User: The target is a MoaD/ThiS family protein from Aquabacterium sp., with this sequence: MKITVRYFAQVRELLGPGEDLHWLADATDVPATVGELRQWLIGRSPQHAQALDASLPLRAACNQLMCSAQEPLPGGAEIAFFPPVTGG

The starting minibinder is: GDEEIEKMVREIFKLTKKADGEDLTDDEKKVLKDIGKKYPKYSDFVLLAYFLLQPIVFYNKGGSEEDLEDQARTIVNIVKNDYRQLLKNQ

Predicted starting complex, target first:
């Protein structure tokens, strides 16, 4: 399975513009949803944990459509993480 | 449609690059209001778009102009389809 991740604003400052992720067909612990992907990324390094921490109110999109943490991850998807809207 | 919103975003982005703080000044409010009049189809999106672009500029000041514009265009295109729902949830 192949996923492209893009980071924006404060997430980009910490992690750069994005990552290309690959899981082999026999891989274990492959994330099935956008929320599981975020948790998988949090486990990669201290910098990922800081930038993507579960308490941060980040928004996500799958293939340029806003989505929830429950959104399934189709192979080849582009997932974006970006800060919330503040105008409230 | 899409060409109009990209023109609007470029104008808002110019304002965010000049901004000195989080709070809108009276001059900035006037500029955003004028942008809303120029692009009436998206007039209720102007403030949301400004605040979406603000952290891009703030956290990536050292980035290239092309990188900042790519981020801005990408985020606004993501949000434009659902922004009214986002405004209700704020």
């Amino acid at each position: 399975m192949k996923i492209t991740v893009r980071y924006f604003a404060q997430v980009r400052e910490l992690l750069g513009p994005g990552e290309d992720l690959h899981w082999l067909a026999d891989a274990t612990d492959v994330p099935a949803t956008v929320g599981e992907l975020r948790q998988w990324l949090i486990g990669r390094s201290p910098q990922h944990a800081q930038a993507l921490d579960a308490s941060l109110p980040l928004r996500a999109a799958c293939n340029q459509l806003m989505c929830s943490a429950q959104e399934p991850l189709p192979g080849g998807a582009e997932i974006a993480f970006f800060p919330p809207v503040t105008g409230g | 449609g899409d060409e109009e919103i990209e023109k609007m975003v470029r104008e808002i982005f110019k304002l965010t690059k000049k901004a000195d703080g989080e709070d809108l000044t009276d001059d900035e409010k006037k500029v955003l209001k004028d942008i809303g009049k120029k692009y009436p189809k998206y007039s209720d999106f102007v403030l949301l778009a400004y605040f979406l672009l603000q952290p891009i500029v703030f956290y990536n000041k050292g980035g290239s102009e092309e990188d900042l514009e790519d981020q801005a265009r990408t985020i606004v295109n993501i949000v434009k389809n659902d922004y009214r729902q986002l405004l209700k949830n704020q």

Where do they meet?

Expert: The binder's third and fourth helices face the target around Phe8 to Arg12, Arg59 to Met66, and Phe82 through the C-terminal tail. All structures and outcomes here are model predictions, untested by experiment.

User: What does Q71I do?

Expert: Binder Gln71 lies against target Phe8 and Arg12 and hydrogen-bonds to the Ala9 backbone. The variant is predicted to bind more weakly, with no reliable placement. Isoleucine's side chain cannot make that bond, a likely cause.

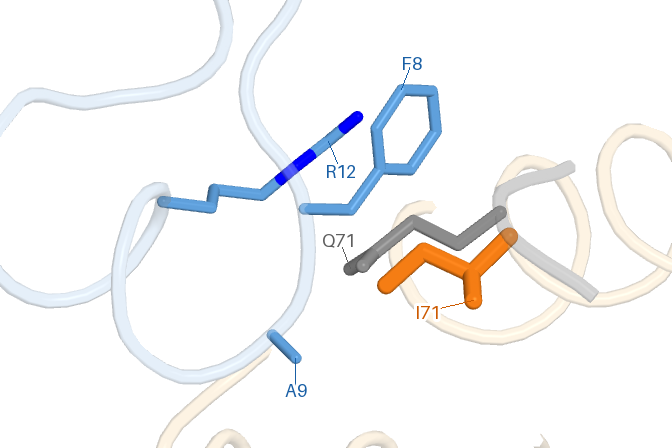
Q71I overlaid on the earlier pose near target Phe8, Ala9 and Arg12, with the old side chain gray, the new orange and the target blue. Each close-up shows one of several predicted models, with close polar atoms joined by dashes; the discussion ignores those that don't recur across predictions.

User: And P55I?

Expert: Binder Pro55 rests on target Pro83. The modelled interaction gets weaker, and the docking becomes uncertain. Compact proline may fit where a branched side chain crowds.

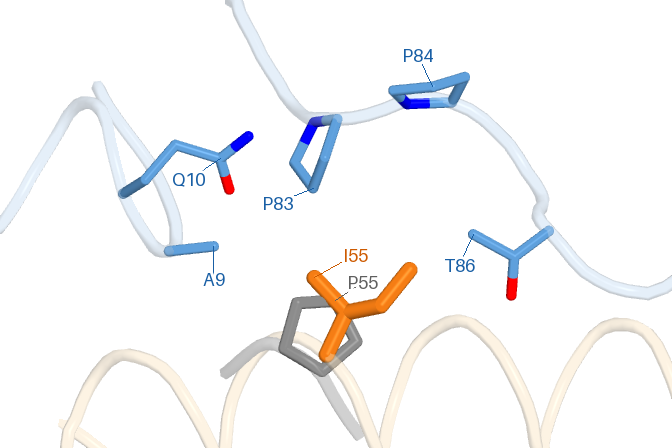
P55I overlaid on the earlier pose near target Pro83 and Pro84.

User: What about I78L?

Expert: Binder Ile78 contacts target Ala61, Gln64 and Phe82. The variant performs about equally in silico, so the template stays. Leucine trades Ala61 for Met66 as the binder shifts, gaining and losing contacts elsewhere. Either hydrophobic shape seems acceptable.

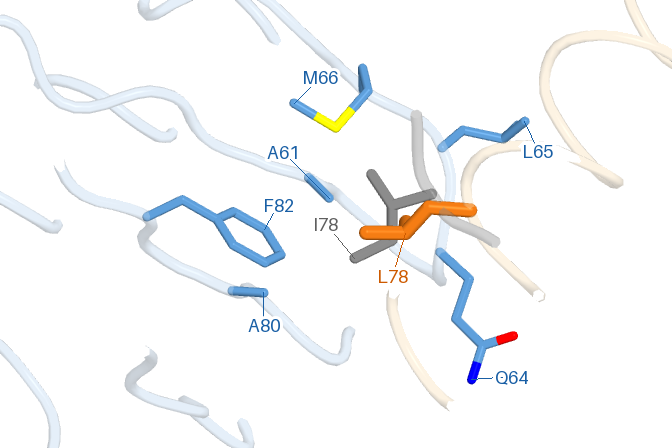
I78L among target Ala61, Gln64, Met66 and Phe82.

User: T74Q together with I78T?

Expert: Binder Thr74 touches target Phe8, while Ile78 covers the patch around Phe82. The pair underperforms in silico and has no dependable pose. Lost hydrophobic packing is plausible, but neither substitution can be singled out.

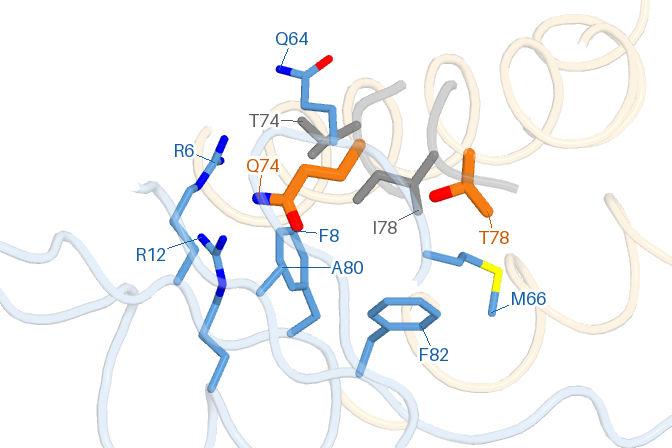
T74Q and I78T overlaid on the earlier pose near target Phe8, Gln64 and Phe82.

User: How does I75Q fare?

Expert: Binder Ile75 sits against target Phe8 and Phe82. The substitution is predicted to be harmful, leaving the placement unclear. A polar amide probably suits these aromatic rings poorly.

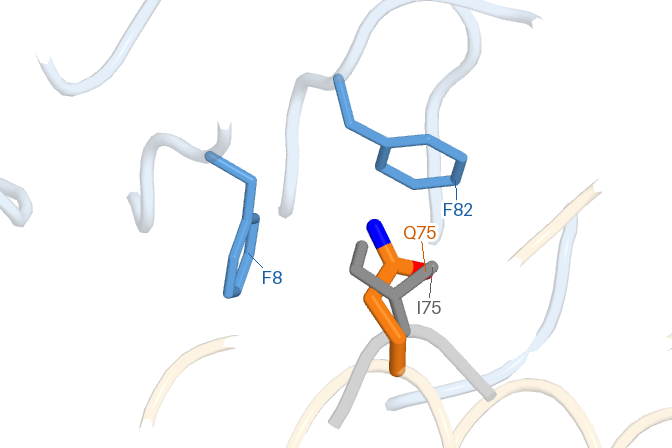
I75Q beside target Phe8 and Phe82.

User: And Q85R?

Expert: Binder Gln85 has no consistent target contact. The variant is predicted to bind much more tightly and becomes the template. Arginine lies along target Leu65 and hydrogen-bonds to the Met66 backbone, so its longer reach may supply an anchor.

The binder also shifts. Its Leu52 moves from target Val85 to Met66 and Phe82, its Phe51 takes up Val85, and its Leu48 and Ile75 leave Val85 and Phe8, respectively.

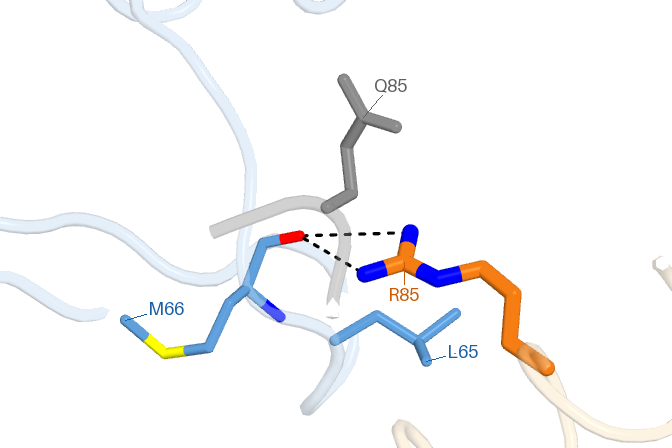
Q85R near target Leu65 and Met66, with the old binder overlaid on the new pose.

User: What happens with F58Q?

Expert: Binder Phe58 leans on target Thr86. The substitution is predicted to be harmless but no improvement, and is not kept. Glutamine only grazes Thr86, suggesting that the ring's contact adds little.

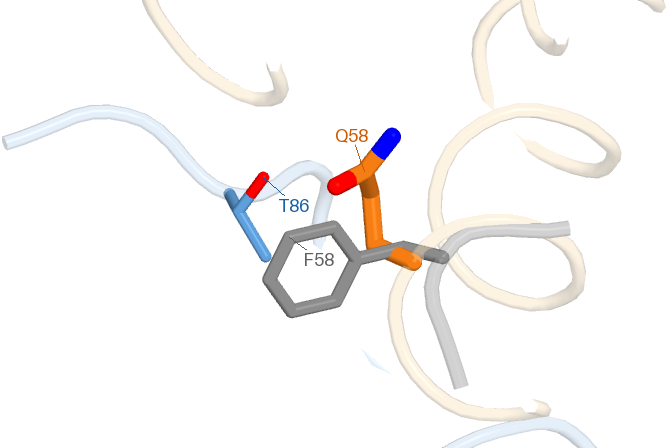
F58Q beside target Thr86.

User: E22D with D70A?

Expert: Binder Glu22, in a loop, has no lasting target contact, while Asp70 now forms a salt bridge with target Arg12. The modelled interaction gets weaker. Neither new residue engages the target. The lost charge pair is the likelier cause, though it is not tested alone.

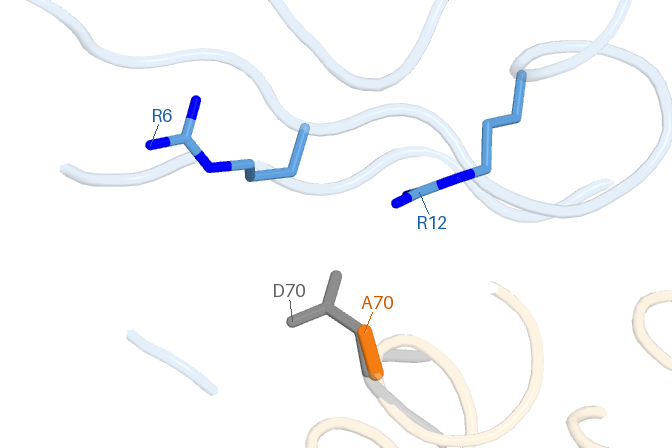
D70A near target Arg6 and Arg12.

User: K33I with D82Q?

Expert: Binder Lys33, in the second helix, makes no regular target contact. Binder Asp82 touches target Met66 and hydrogen-bonds to its backbone. The variant outperforms the template in silico and replaces it, carrying Arg85 along. Gln82 keeps both interactions, Ile33 still makes none, and binder Ile78 loses target Ala61. These contacts explain neither the gain nor which substitution provides it.

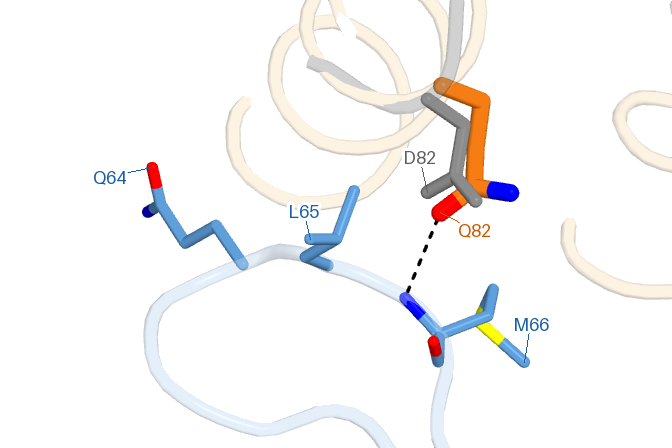
D82Q beside target Gln64, Leu65 and Met66.

User: What does Q54E do?

Expert: Binder Gln54 lies against target Val85 and hydrogen-bonds to both the backbone and side chain of Thr86. The variant is predicted to bind far more weakly. Glutamate retains these contacts, so they do not explain the drop. Partly burying a negative charge against the uncharged side chains of the tail may be costly.

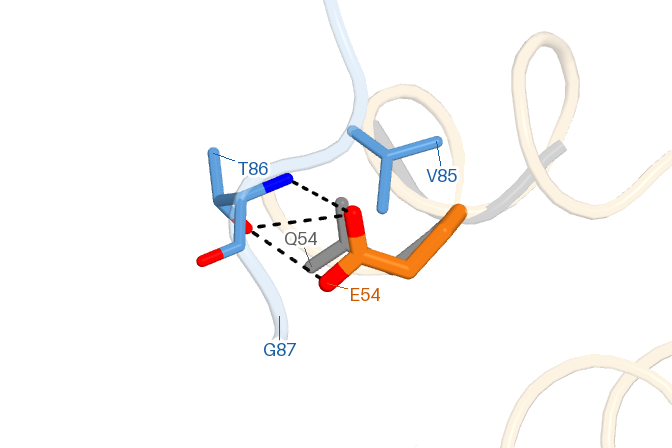
Q54E beside target Val85, Thr86 and Gly87.

User: And N81Y?

Expert: Binder Asn81 hydrogen-bonds to the backbone of target Gln64. The modelled interaction gets much weaker. Tyrosine touches Gln64 without that bond, and packing apparently cannot replace it.

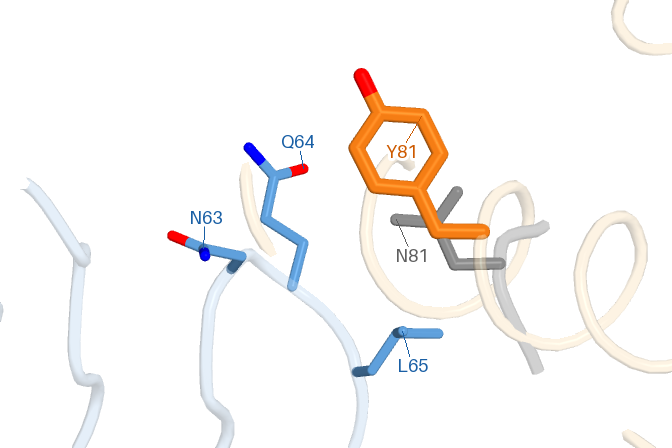
N81Y near target Asn63, Gln64 and Leu65.

User: What about N81S?

Expert: This replaces the same backbone-bonding amide with a small hydroxyl group. It underperforms in silico, though less severely than tyrosine. Serine contacts target Gln64 and Leu65 but lacks the bond, perhaps being too short.

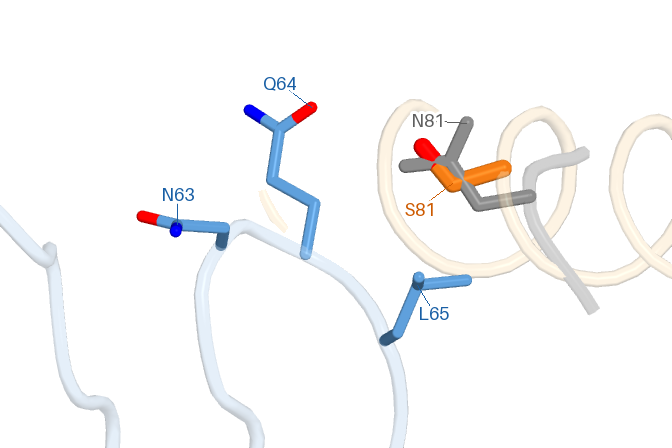
N81S near target Asn63, Gln64 and Leu65.

User: And N81L?

Expert: Leucine is close in size to Asn81, the partner of target Gln64, but nonpolar. The substitution is predicted to be very harmful. Leucine meets Gln64 and Leu65 without the hydrogen bond. Binder Gln82 also loses its bond to target Met66, although binder Asn77 gains one to Gln64. The position seems to need asparagine's bonding as well as its size.

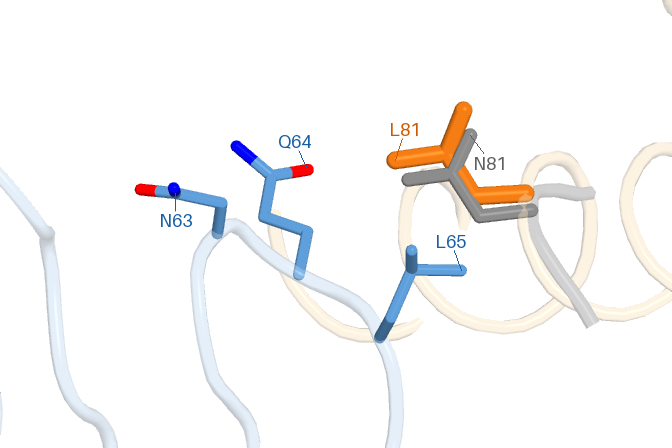
N81L near target Asn63, Gln64 and Leu65.

User: How does I56M do?

Expert: Binder Ile56 nestles against target Phe8 and Ala9. The variant is predicted to bind more weakly. Methionine merely brushes Ala9, so this spot may favor a shorter, branched hydrophobic side chain.

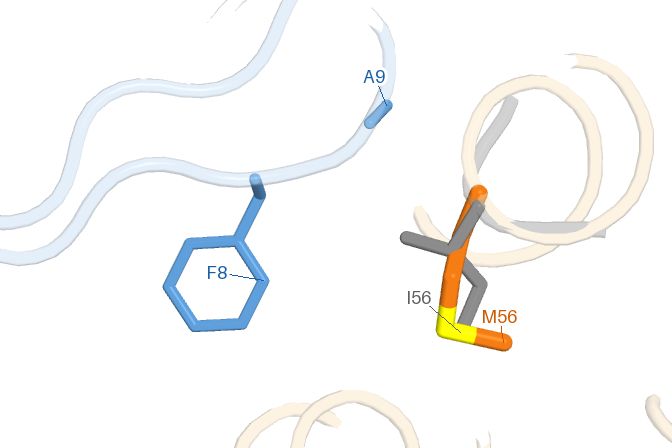
I56M beside target Phe8 and Ala9.

User: And I56K?

Expert: This puts a positive charge where Ile56 meets target Phe8 and Ala9. The modelled interaction gets far weaker, and no trustworthy pose emerges. Lysine probably shares methionine's poor fit and adds a charge on a nonpolar surface.

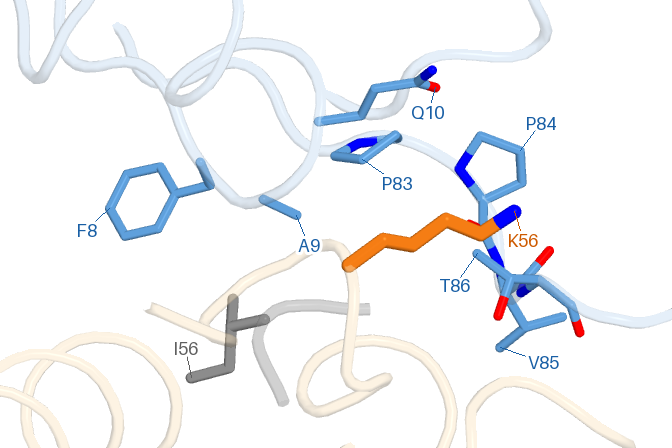
I56K overlaid on the earlier pose near target Phe8, Ala9 and Pro83.

User: D23M with N81I?

Expert: Binder Asp23, in a loop, skims target Thr86 to Gly88, and Asn81 bonds to the Gln64 backbone. The pair underperforms badly in silico. Met23 touches target Gly87, and Ile81 contacts Gln64 and Leu65 without the bond. Binder Asn77 gains a hydrogen bond to Gln64, but binder Gln54 loses one to Thr86 and Gln82 loses its bond to Met66. The resemblance to N81L points to position 81, though D23M may contribute.

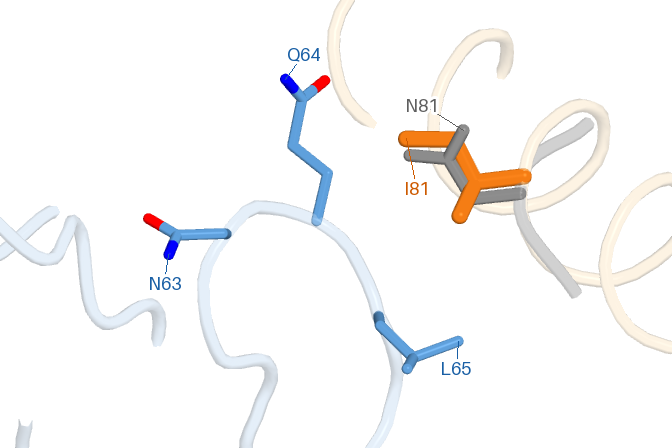
N81I near target Asn63, Gln64 and Leu65.

User: What happens with F51S?

Expert: Binder Phe51 rests on target Val85. The variant is predicted to bind more tightly and becomes the template. Serine gives up that packing and hydrogen-bonds to target Arg59, whose charged group probably prefers a small polar neighbor to a bulky ring.

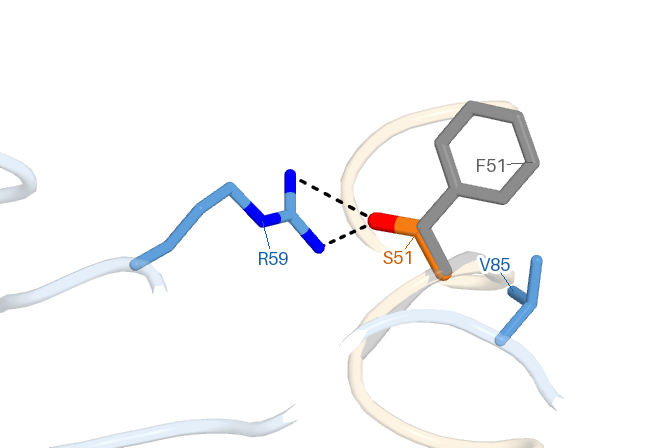
F51S near target Arg59 and Val85.

User: Which design is best overall?

Expert: The one carrying K33I, F51S, D82Q and Q85R, which far outperforms the start in silico and has a confidently modelled interface.

Its sequence is: GDEEIEKMVREIFKLTKKADGEDLTDDEKKVLIDIGKKYPKYSDFVLLAYSLLQPIVFYNKGGSEEDLEDQARTIVNIVKNQYRRLLKNQ

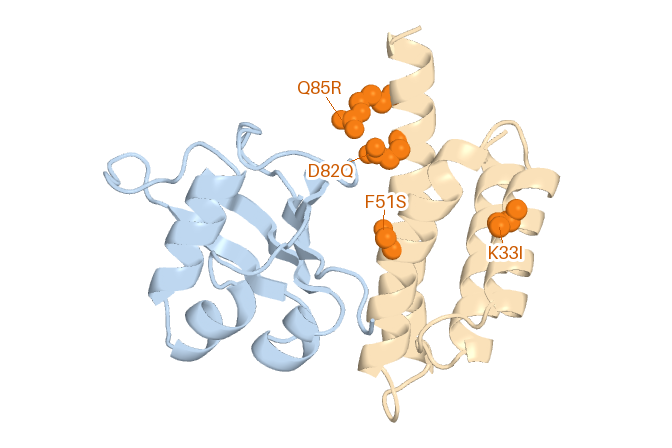
The final complex, with the target pale blue, the binder pale orange and the changed side chains as orange spheres.

User: What does this target want from a binder?

Expert: The predictions favor hydrophobic packing around target Phe8, Ala9 and Phe82, with isoleucine at binder position 56, isoleucine or leucine at 78, and Leu52 alongside. They also favor retaining binder Pro55 and Ile75.

Around that patch, they favor binder amides that bond to the target's backbone: Gln71 to Ala9, Gln54 to Thr86, Asn81 to Gln64 and Gln82 to Met66, though Gln82's own benefit is not isolated. Binder Arg85 gives the largest predicted gain and keeps its Leu65 contact in the final model, without its earlier hydrogen bond. Binder Ser51 suits target Arg59, and an acid at binder position 70 probably helps with Arg12. Position 58 tolerates glutamine.

The predictions argue against a negative charge at binder position 54, long flexible side chains at 56, glutamine at 75, isoleucine at 55 or 71, and replacing Asn81, especially with something hydrophobic.